Mutating a minibinder against ribosomal protein uS8

The target is small ribosomal subunit protein uS8: MRLDPLSDALSAIKNAEMVGKKEIYVSPTSKVLGHTLRILKEYGYIEDYEYIENHRGGIYKIMLRGRIHNIGRVKPPIPVKWREIELLERRFLPAYTMGLLIITTPKGILSNEEAKKERIGGRIIAYVY

The starting minibinder has 63 residues: EPDIYDGLTPEQADIVFDLYELAIEHEGEKVSFAEYARQNGFSDEQLELYLEVRRRYREKQAQ

Structure prediction before any mutation:
């Protein structure tokens, strides 16, 4: 439970967006969390994020923009072949082309659109919309 | 069309997926990934599954 920085951070983001906060701090960090934040920024779900070294596993400062309706950890993660990604989009996301799935793959952490473009599957670890 | 996960049981695929995440966390570590995996409780057989899927991925990308 305490060693899941991704779950903790996604819950914190969700709660902060619900009350309209513009920034939060989450710790400890992980590289998986960092790559997830990169994707959230790239698709415009967060404004920015910043790593702050505290020598205790690090802190992410996350700047929010009110664009997240829902966000969550998929646990246990769900395996998906690349051809099946669109089926899983319907399970987690509210509409065609709305939202993201975050997927671990042999290339690293990818969005559902990146994984389909690369034609690789993996395991769905999070969603956002 | 072949998929890089063809022939793996669900349990084997889960091992490979766990090793994907471990490989991400291995970034910047000085020890080899094989040593890192053993330190984190993965057997040589489990590592071989991961390496085989990685090999299939590289071959797919080279085509």
């Amino acid at each position: 439970m305490r060693l899941d920085p991704l779950s903790d951070a996604l819950s914190a983001i969700k709660n902060a967006e619900m009350v309209g906060k513009k920034e939060i701090y989450v710790s400890p960090t992980s590289k998986v969390l960092g790559h997830t934040l990169r994707i959230l920024k790239e698709y415009g779900y967060i404004e920015d994020y910043e790593y702050i070294e505290n020598h205790r596993g690090g802190i992410y400062k996350i700047m929010l923009r009110g664009r997240i309706h829902n966000i969550g950890r998929v646990k246990p993660p769900i395996p998906v072949k690349w051809r099946e990604i669109e089926l899983l989009e319907r399970r987690f996301l509210p509409a065609y082309t709305m939202g993201l799935l975050i997927i671990t793959t042999p290339k690293g952490i990818l969005s559902n659109e990146e994984a389909k473009k690369e034609r690789i599957g993996g395991r769905i670890i999070a969603y956002v919309y | 069309e072949p998929d890089i996960y063809d022939g793996l049981t669900p349990e084997q695929a889960d091992i490979v997926f766990d090793l994907y995440e471990l490989a991400i966390e291995h970034e910047g570590e000085k020890v080899s990934f094989a040593e890192y995996a053993r330190q984190n409780g993965f057997s040589d057989e489990q590592l071989e599954l991961y390496l085989e899927v990685r090999r299939r991925y590289r071959e797919k990308q080279a085509q």

The binder's first helix lies across a site with two basic landmarks, the target's Arg123 and Lys31. Around them is an uncharged surface formed by Val32, Pro79, Ile109 and the stretch from Thr104 to Pro106. The binder's third helix also reaches Pro106, while its N-terminal loop meets the target's Gly121. All structures and binding effects here are predictions, as none of these binders has been made or assayed. Each mutant is built on the best design so far, the parent sequence, and compared with it.

Y20F is computed to be favorable and is carried forward. In the binder's first helix, Tyr20 rests against the target's Thr105 and Pro106, and phenylalanine keeps the proline contact. Only a hydroxyl is removed, which suggests that this group is poorly accommodated at the ring's tip.

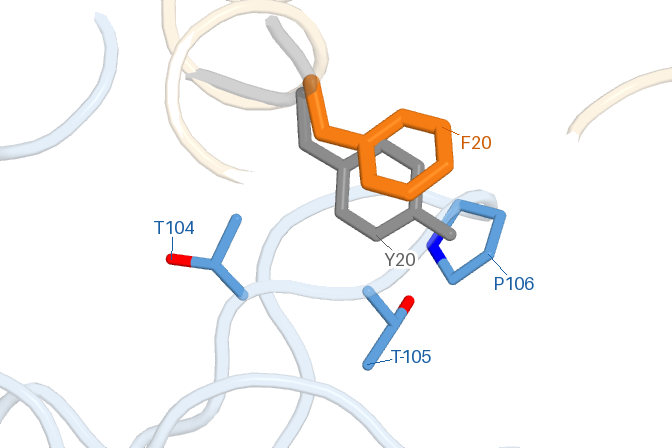
Y20F beside Thr104, Thr105 and Pro106, with the old side chain gray, the new one orange and target residues blue. Only one of the repeated predictions is pictured each time, with dashes for its possible hydrogen bonds; the text counts only contacts that most of the models share.

E27A is computed to be neutral, so the parent sequence stands. This binder loop residue gives up a hydrogen bond to the target's His35 but still touches Lys31. The bond seems to be worth little.

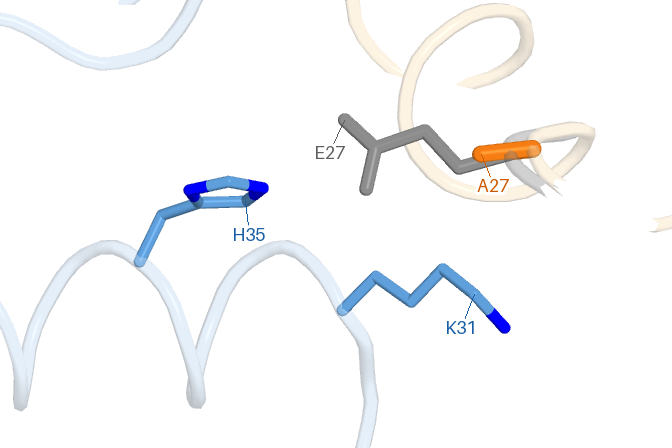
E27A with the target's Lys31 and His35.

E21L is computed to be strongly unfavorable. Glu21, in the binder's first helix, touches the target's Val32 and forms a salt bridge with Arg123. The mutant cannot be placed reliably on the target, plausibly because leucine offers the arginine no countercharge.

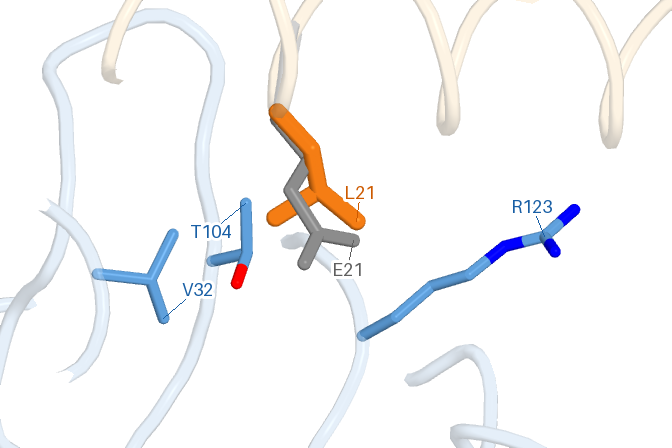
E21L with the target's Val32, Thr104 and Arg123.

Together, F17Q and Q61K are computed to be unfavorable. The binder's Phe17 lies against the target's Pro79, Gly122 and Arg123, whereas glutamine reaches only Arg123. In the third helix, Lys61 turns a marginal contact into a salt bridge with the target's Glu118, but the binder's Glu1, Tyr5 and Arg54 lose polar interactions. Losing the ring is a likely cause, though the mutations are not separated.

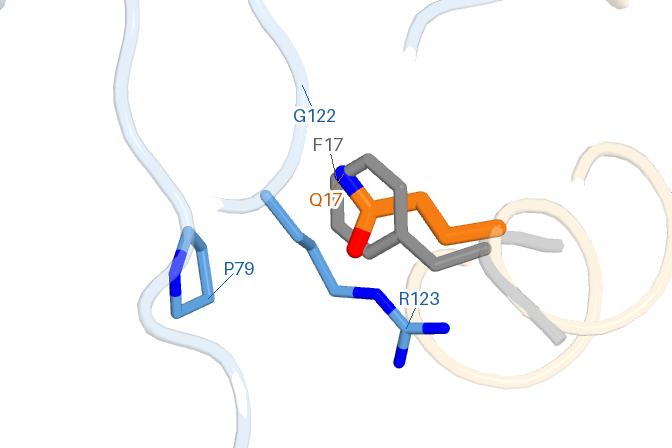
F17Q with the target's Pro79, Gly122 and Arg123.

R54M, in the third helix, is computed to be favorable and joins Y20F in the parent sequence. Arginine hydrogen-bonds to the backbone of the target's Pro106; methionine instead nestles against that proline, and the binder's Phe20 gains contact with Thr105. Nonpolar cover for the proline appears to be worth more than the hydrogen bond.

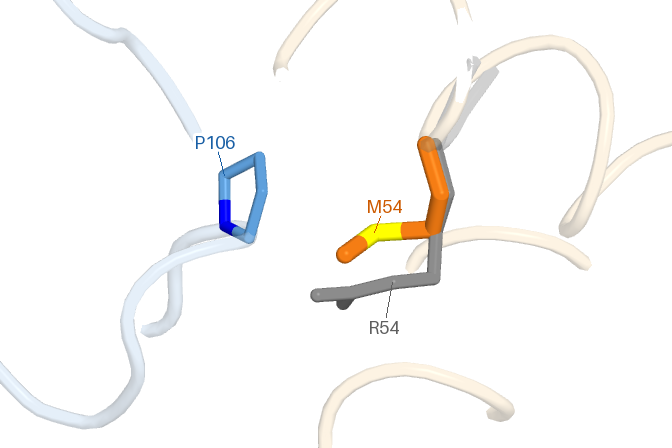
R54M with the target's Pro106.

The double mutant F20Y and Y57K is computed to be strongly unfavorable. In the parent sequence, Phe20 contacts the target's Thr104 through Pro106, and Tyr57 of the third helix spans Pro106 and Ile120. The mutant has no dependable binding geometry. The restored hydroxyl and the exchange of a ring for a charge could both contribute.

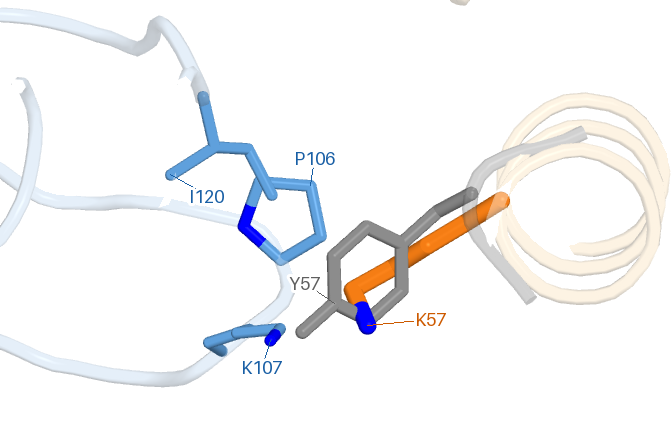
Y57K with the target's Pro106, Lys107 and Ile120.

For F20Q the computed effect is neutral, and phenylalanine stays. Glutamine keeps the target's Pro106 but lets go of Thr104 and Thr105. Elsewhere the binder's Asp6 gains a salt bridge to Lys81 as its Asp14 loses one to Arg123. An aromatic ring is apparently not required at position 20.

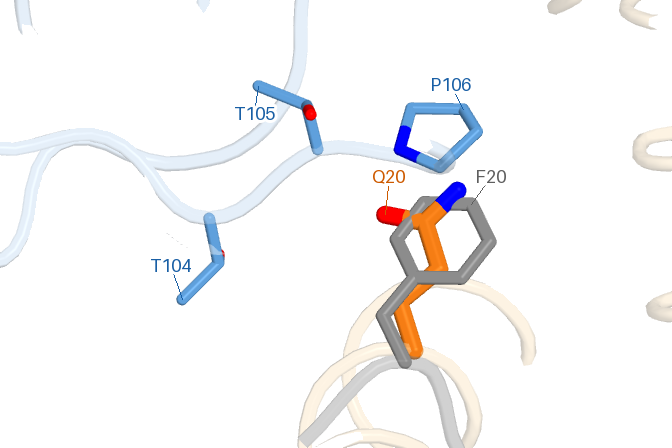
F20Q with the target's Thr104, Thr105 and Pro106.

D3F, in the N-terminal loop, is computed to be highly unfavorable. Aspartate only grazes the target's Lys81, and phenylalanine finds no lasting partner. The binder's Tyr5 loses its hold on Gly121, and its Phe17 leaves Pro79. The cost may be indirect, with the aspartate helping to position the loop.

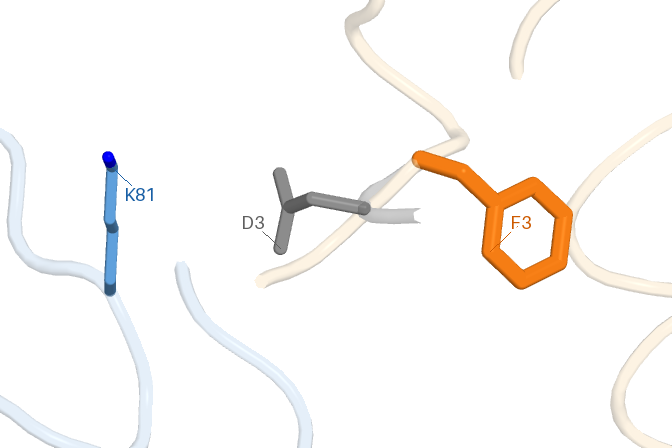
D3F with the target's Lys81.

Combining F20Y with E27L is computed to be strongly unfavorable. Tyrosine keeps the target's Thr105 and Pro106 but loses Thr104, while leucine touches Lys31 as glutamate does. These small changes do not explain so large a penalty, although its direction agrees with the earlier preference for phenylalanine over tyrosine.

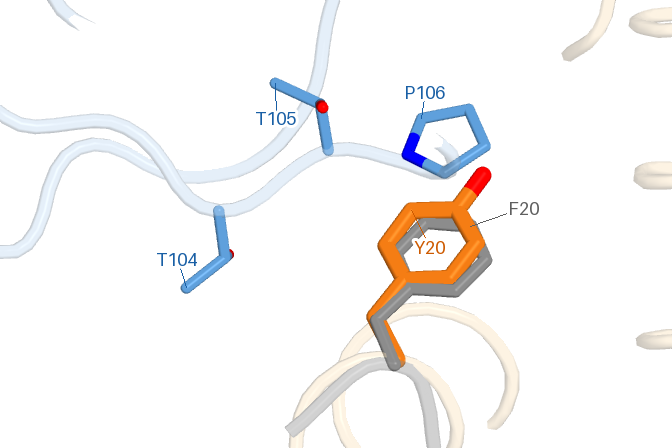
F20Y with the target's Thr104, Thr105 and Pro106.

Y57E and K60I, both in the third helix, are computed to be very unfavorable as a pair. Glutamate still reaches the target's Pro106 and Ile120, but sets a charge against these nonpolar side chains. Isoleucine loses the lysine's faint contacts with Trp82 and Arg119 of the target, and the binder's Phe17 slips off Pro79. Both mutants that replace Tyr57 fare badly, which hints that its ring matters, but neither isolates it.

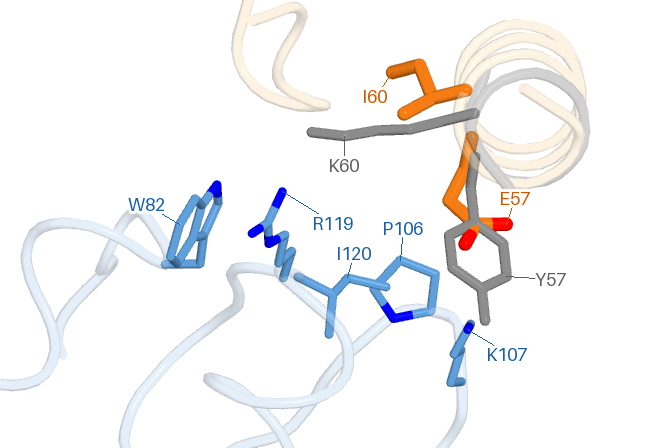
Y57E and K60I with the target's Trp82, Pro106, Lys107, Arg119 and Ile120.

E27L alone is computed to be unfavorable. Contact with the target's Lys31 becomes tenuous. Since alanine is tolerated here, the trouble is probably leucine's branched, greasy bulk rather than the missing charge. The penalty is smaller than when F20Y accompanies it, implying that tyrosine adds a cost of its own.

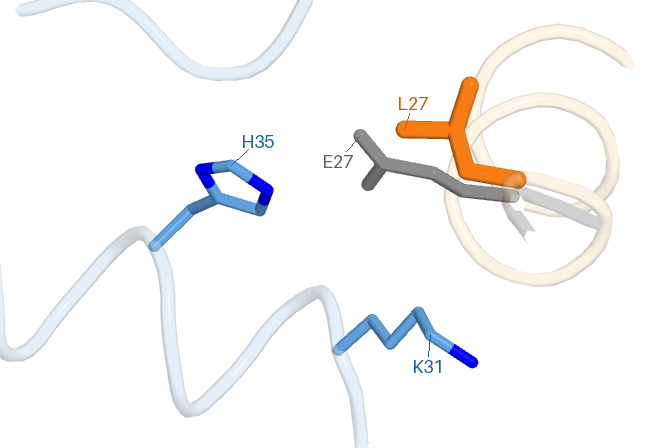
E27L with the target's Lys31 and His35.

I24D is computed to be strongly unfavorable. From the first helix, Ile24 fits among the target's Lys31, Val32, Gly108 and Ile109, a patch that aspartate merely skims. The binder's neighboring Glu25 also loses its hydrogen bond to the Val32 backbone. A carboxylate is costly to strip of water, which probably makes it a poor match for this largely nonpolar spot.

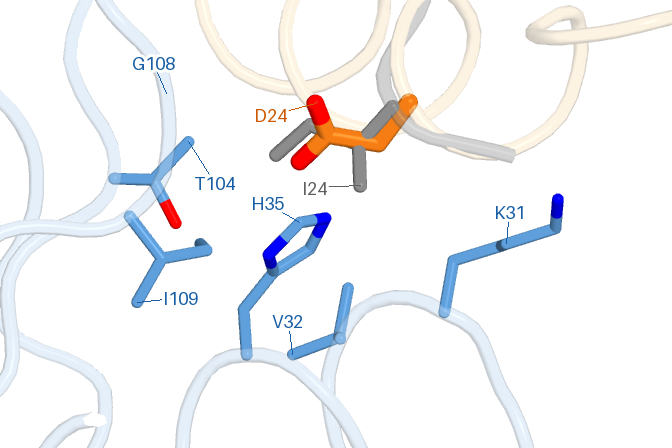
I24D with the target's Lys31, Val32, His35, Gly108 and Ile109.

F20L with I24V is computed to be favorable, and both mutations enter the parent sequence. Leucine retains the target's Thr105 and Pro106 while dropping Thr104; valine retains Lys31, Val32 and Ile109 while dropping Gly108. The binder's Glu25 and Glu27 gain contact with Val32 and His35, respectively, and its Asp6 pairs with Lys81, though its Asp14 parts from Arg123. Smaller nonpolar side chains may let the helix settle better, but neither mutation can be credited alone.

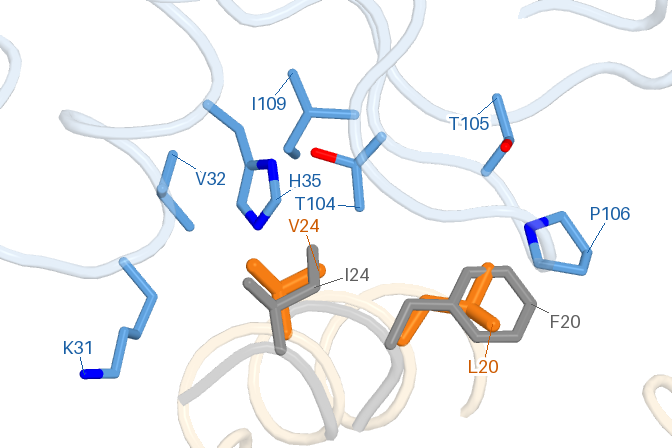
F20L and I24V with the target's Lys31, Val32, Thr105, Pro106 and Ile109.

The computed effect of E21N is unfavorable. Asparagine hydrogen-bonds to the target's Thr104 but gives up Val32 and the salt bridge to Arg123. The binder's Asp18 also loses that arginine, although Asp14 regains it. Taken with E21L, this suggests that a neutral polar group only partly replaces the charge.

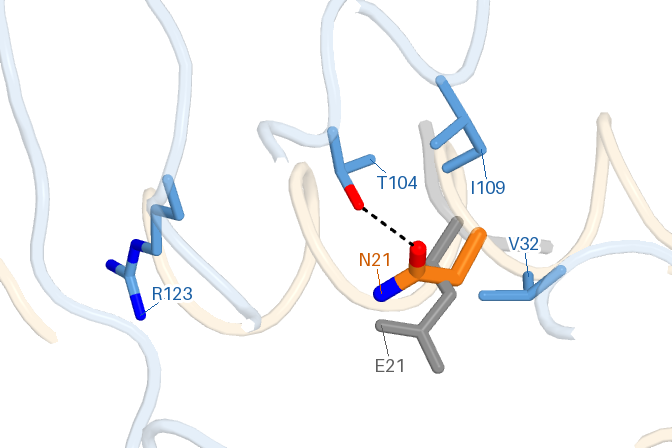
E21N with the target's Val32, Thr104, Ile109 and Arg123.

Y5M is computed to be unfavorable. The binder's Tyr5 lies over the target's Gly121 and Gly122 and hydrogen-bonds to the Gly121 backbone. Methionine makes no persistent contact, and the binder's Asp3 comes away from Lys81. Glycines leave the backbone accessible, which probably suits a flat ring with a hydrogen-bonding group.

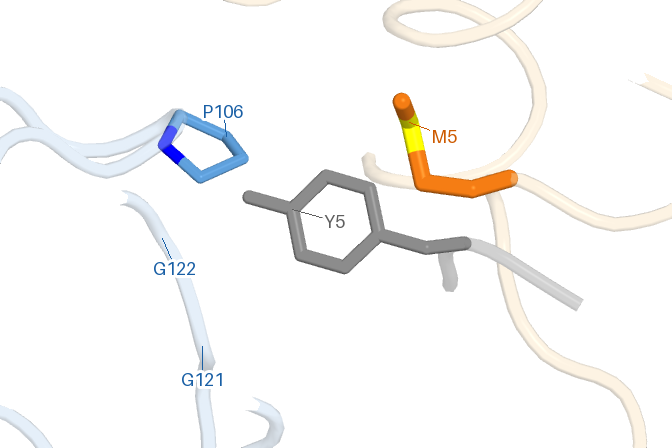
Y5M with the target's Pro106, Gly121 and Gly122.

L20G is computed to be highly unfavorable. Glycine hardly reaches the target's Thr105 and Pro106, which leucine covers, and the N-terminal loop's contacts shift. The binder's Val16 picks up Pro106 without making good the loss. Both the missing side chain and glycine's tendency to destabilize helices may be responsible.

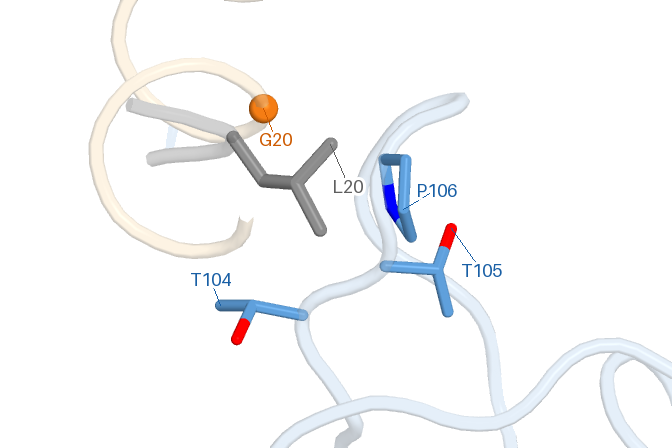
L20G with the target's Thr104, Thr105 and Pro106.

V24L is computed to make little difference, so valine remains. Leucine holds the target's Lys31 and Ile109 but loses Val32, as does the binder's Glu25. Meanwhile the binder's Leu20 and Glu21 gain contact with Thr104, and the gains and losses appear to cancel.

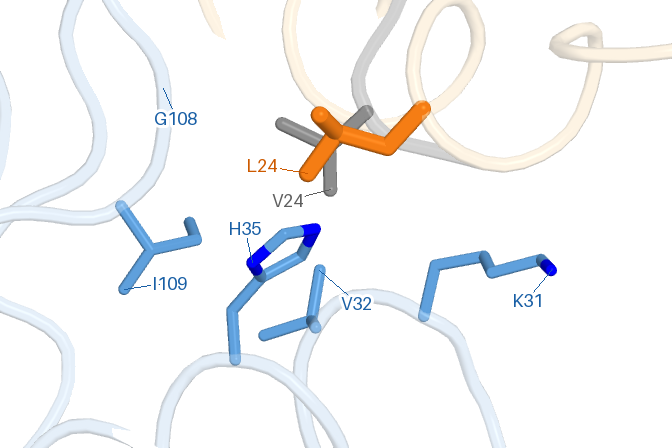
V24L with the target's Lys31, Val32, His35, Gly108 and Ile109.

F17E is computed to be strongly unfavorable. The ring's contacts with the target's Pro79, Gly122 and Arg123 give way to a complex too uncertain to interpret. An acid might seem a natural partner for the arginine, but this position appears to need a broad nonpolar face, consistent with the mutant containing F17Q.

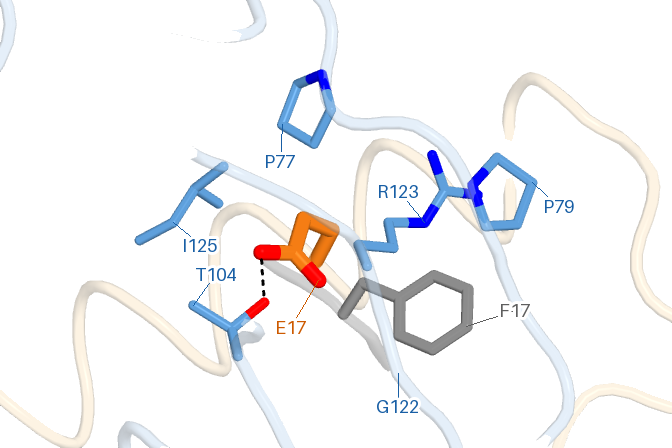
F17E with the target's Pro77, Pro79, Gly122, Arg123 and Ile125.

E59A is computed to be neutral and is not kept. Neither side chain at this third-helix position engages the target consistently, which presumably explains the indifference.

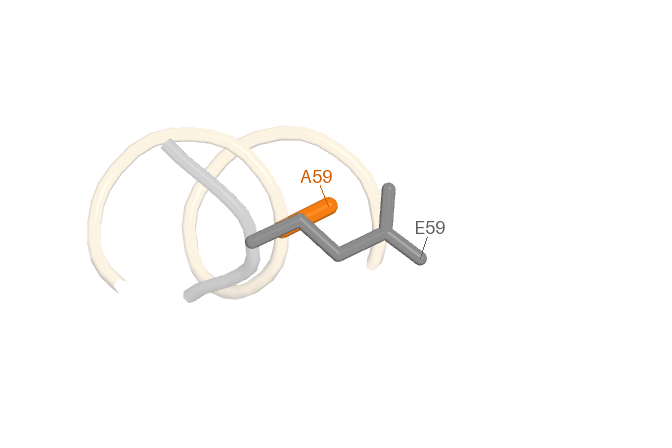
E59A, with no target residue near enough to be drawn.

The best design carries Y20L, I24V and R54M relative to the start, and is computed to be far more favorable, with a confidently predicted interface: EPDIYDGLTPEQADIVFDLLELAVEHEGEKVSFAEYARQNGFSDEQLELYLEVMRRYREKQAQ

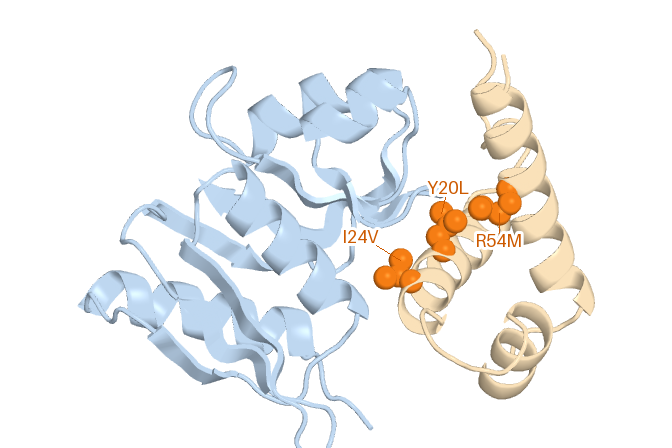
The whole complex, with the target pale blue, the binder pale orange and the side chains changed by Y20L, I24V and R54M as orange spheres.

Against uS8, the predictions favor a first helix that combines nonpolar contacts with well-placed acids. They prefer Phe17 against the target's Pro79, Gly122 and Arg123, a medium-sized side chain such as Leu20 against Thr105 and Pro106, and an aliphatic residue at position 24 against Lys31 and Ile109. Binder position 21 is best left as glutamate, paired with the target's Arg123. The binder's Asp18 shares that arginine and its Glu25 hydrogen-bonds to the backbone of Lys31 and Val32, though neither acid is varied here. Beyond this helix, the predictions favor Met54 and probably Tyr57 around the target's Pro106, and an N-terminal loop that keeps Asp3 and places Tyr5 on the target's Gly121.

They argue against acids at binder positions 17 and 24, glycine or tyrosine at 20, loss of the charge at 21, phenylalanine at 3, methionine at 5 and leucine at 27. Although the site is rich in basic residues, its nonpolar patches are predicted to do best with uncharged partners.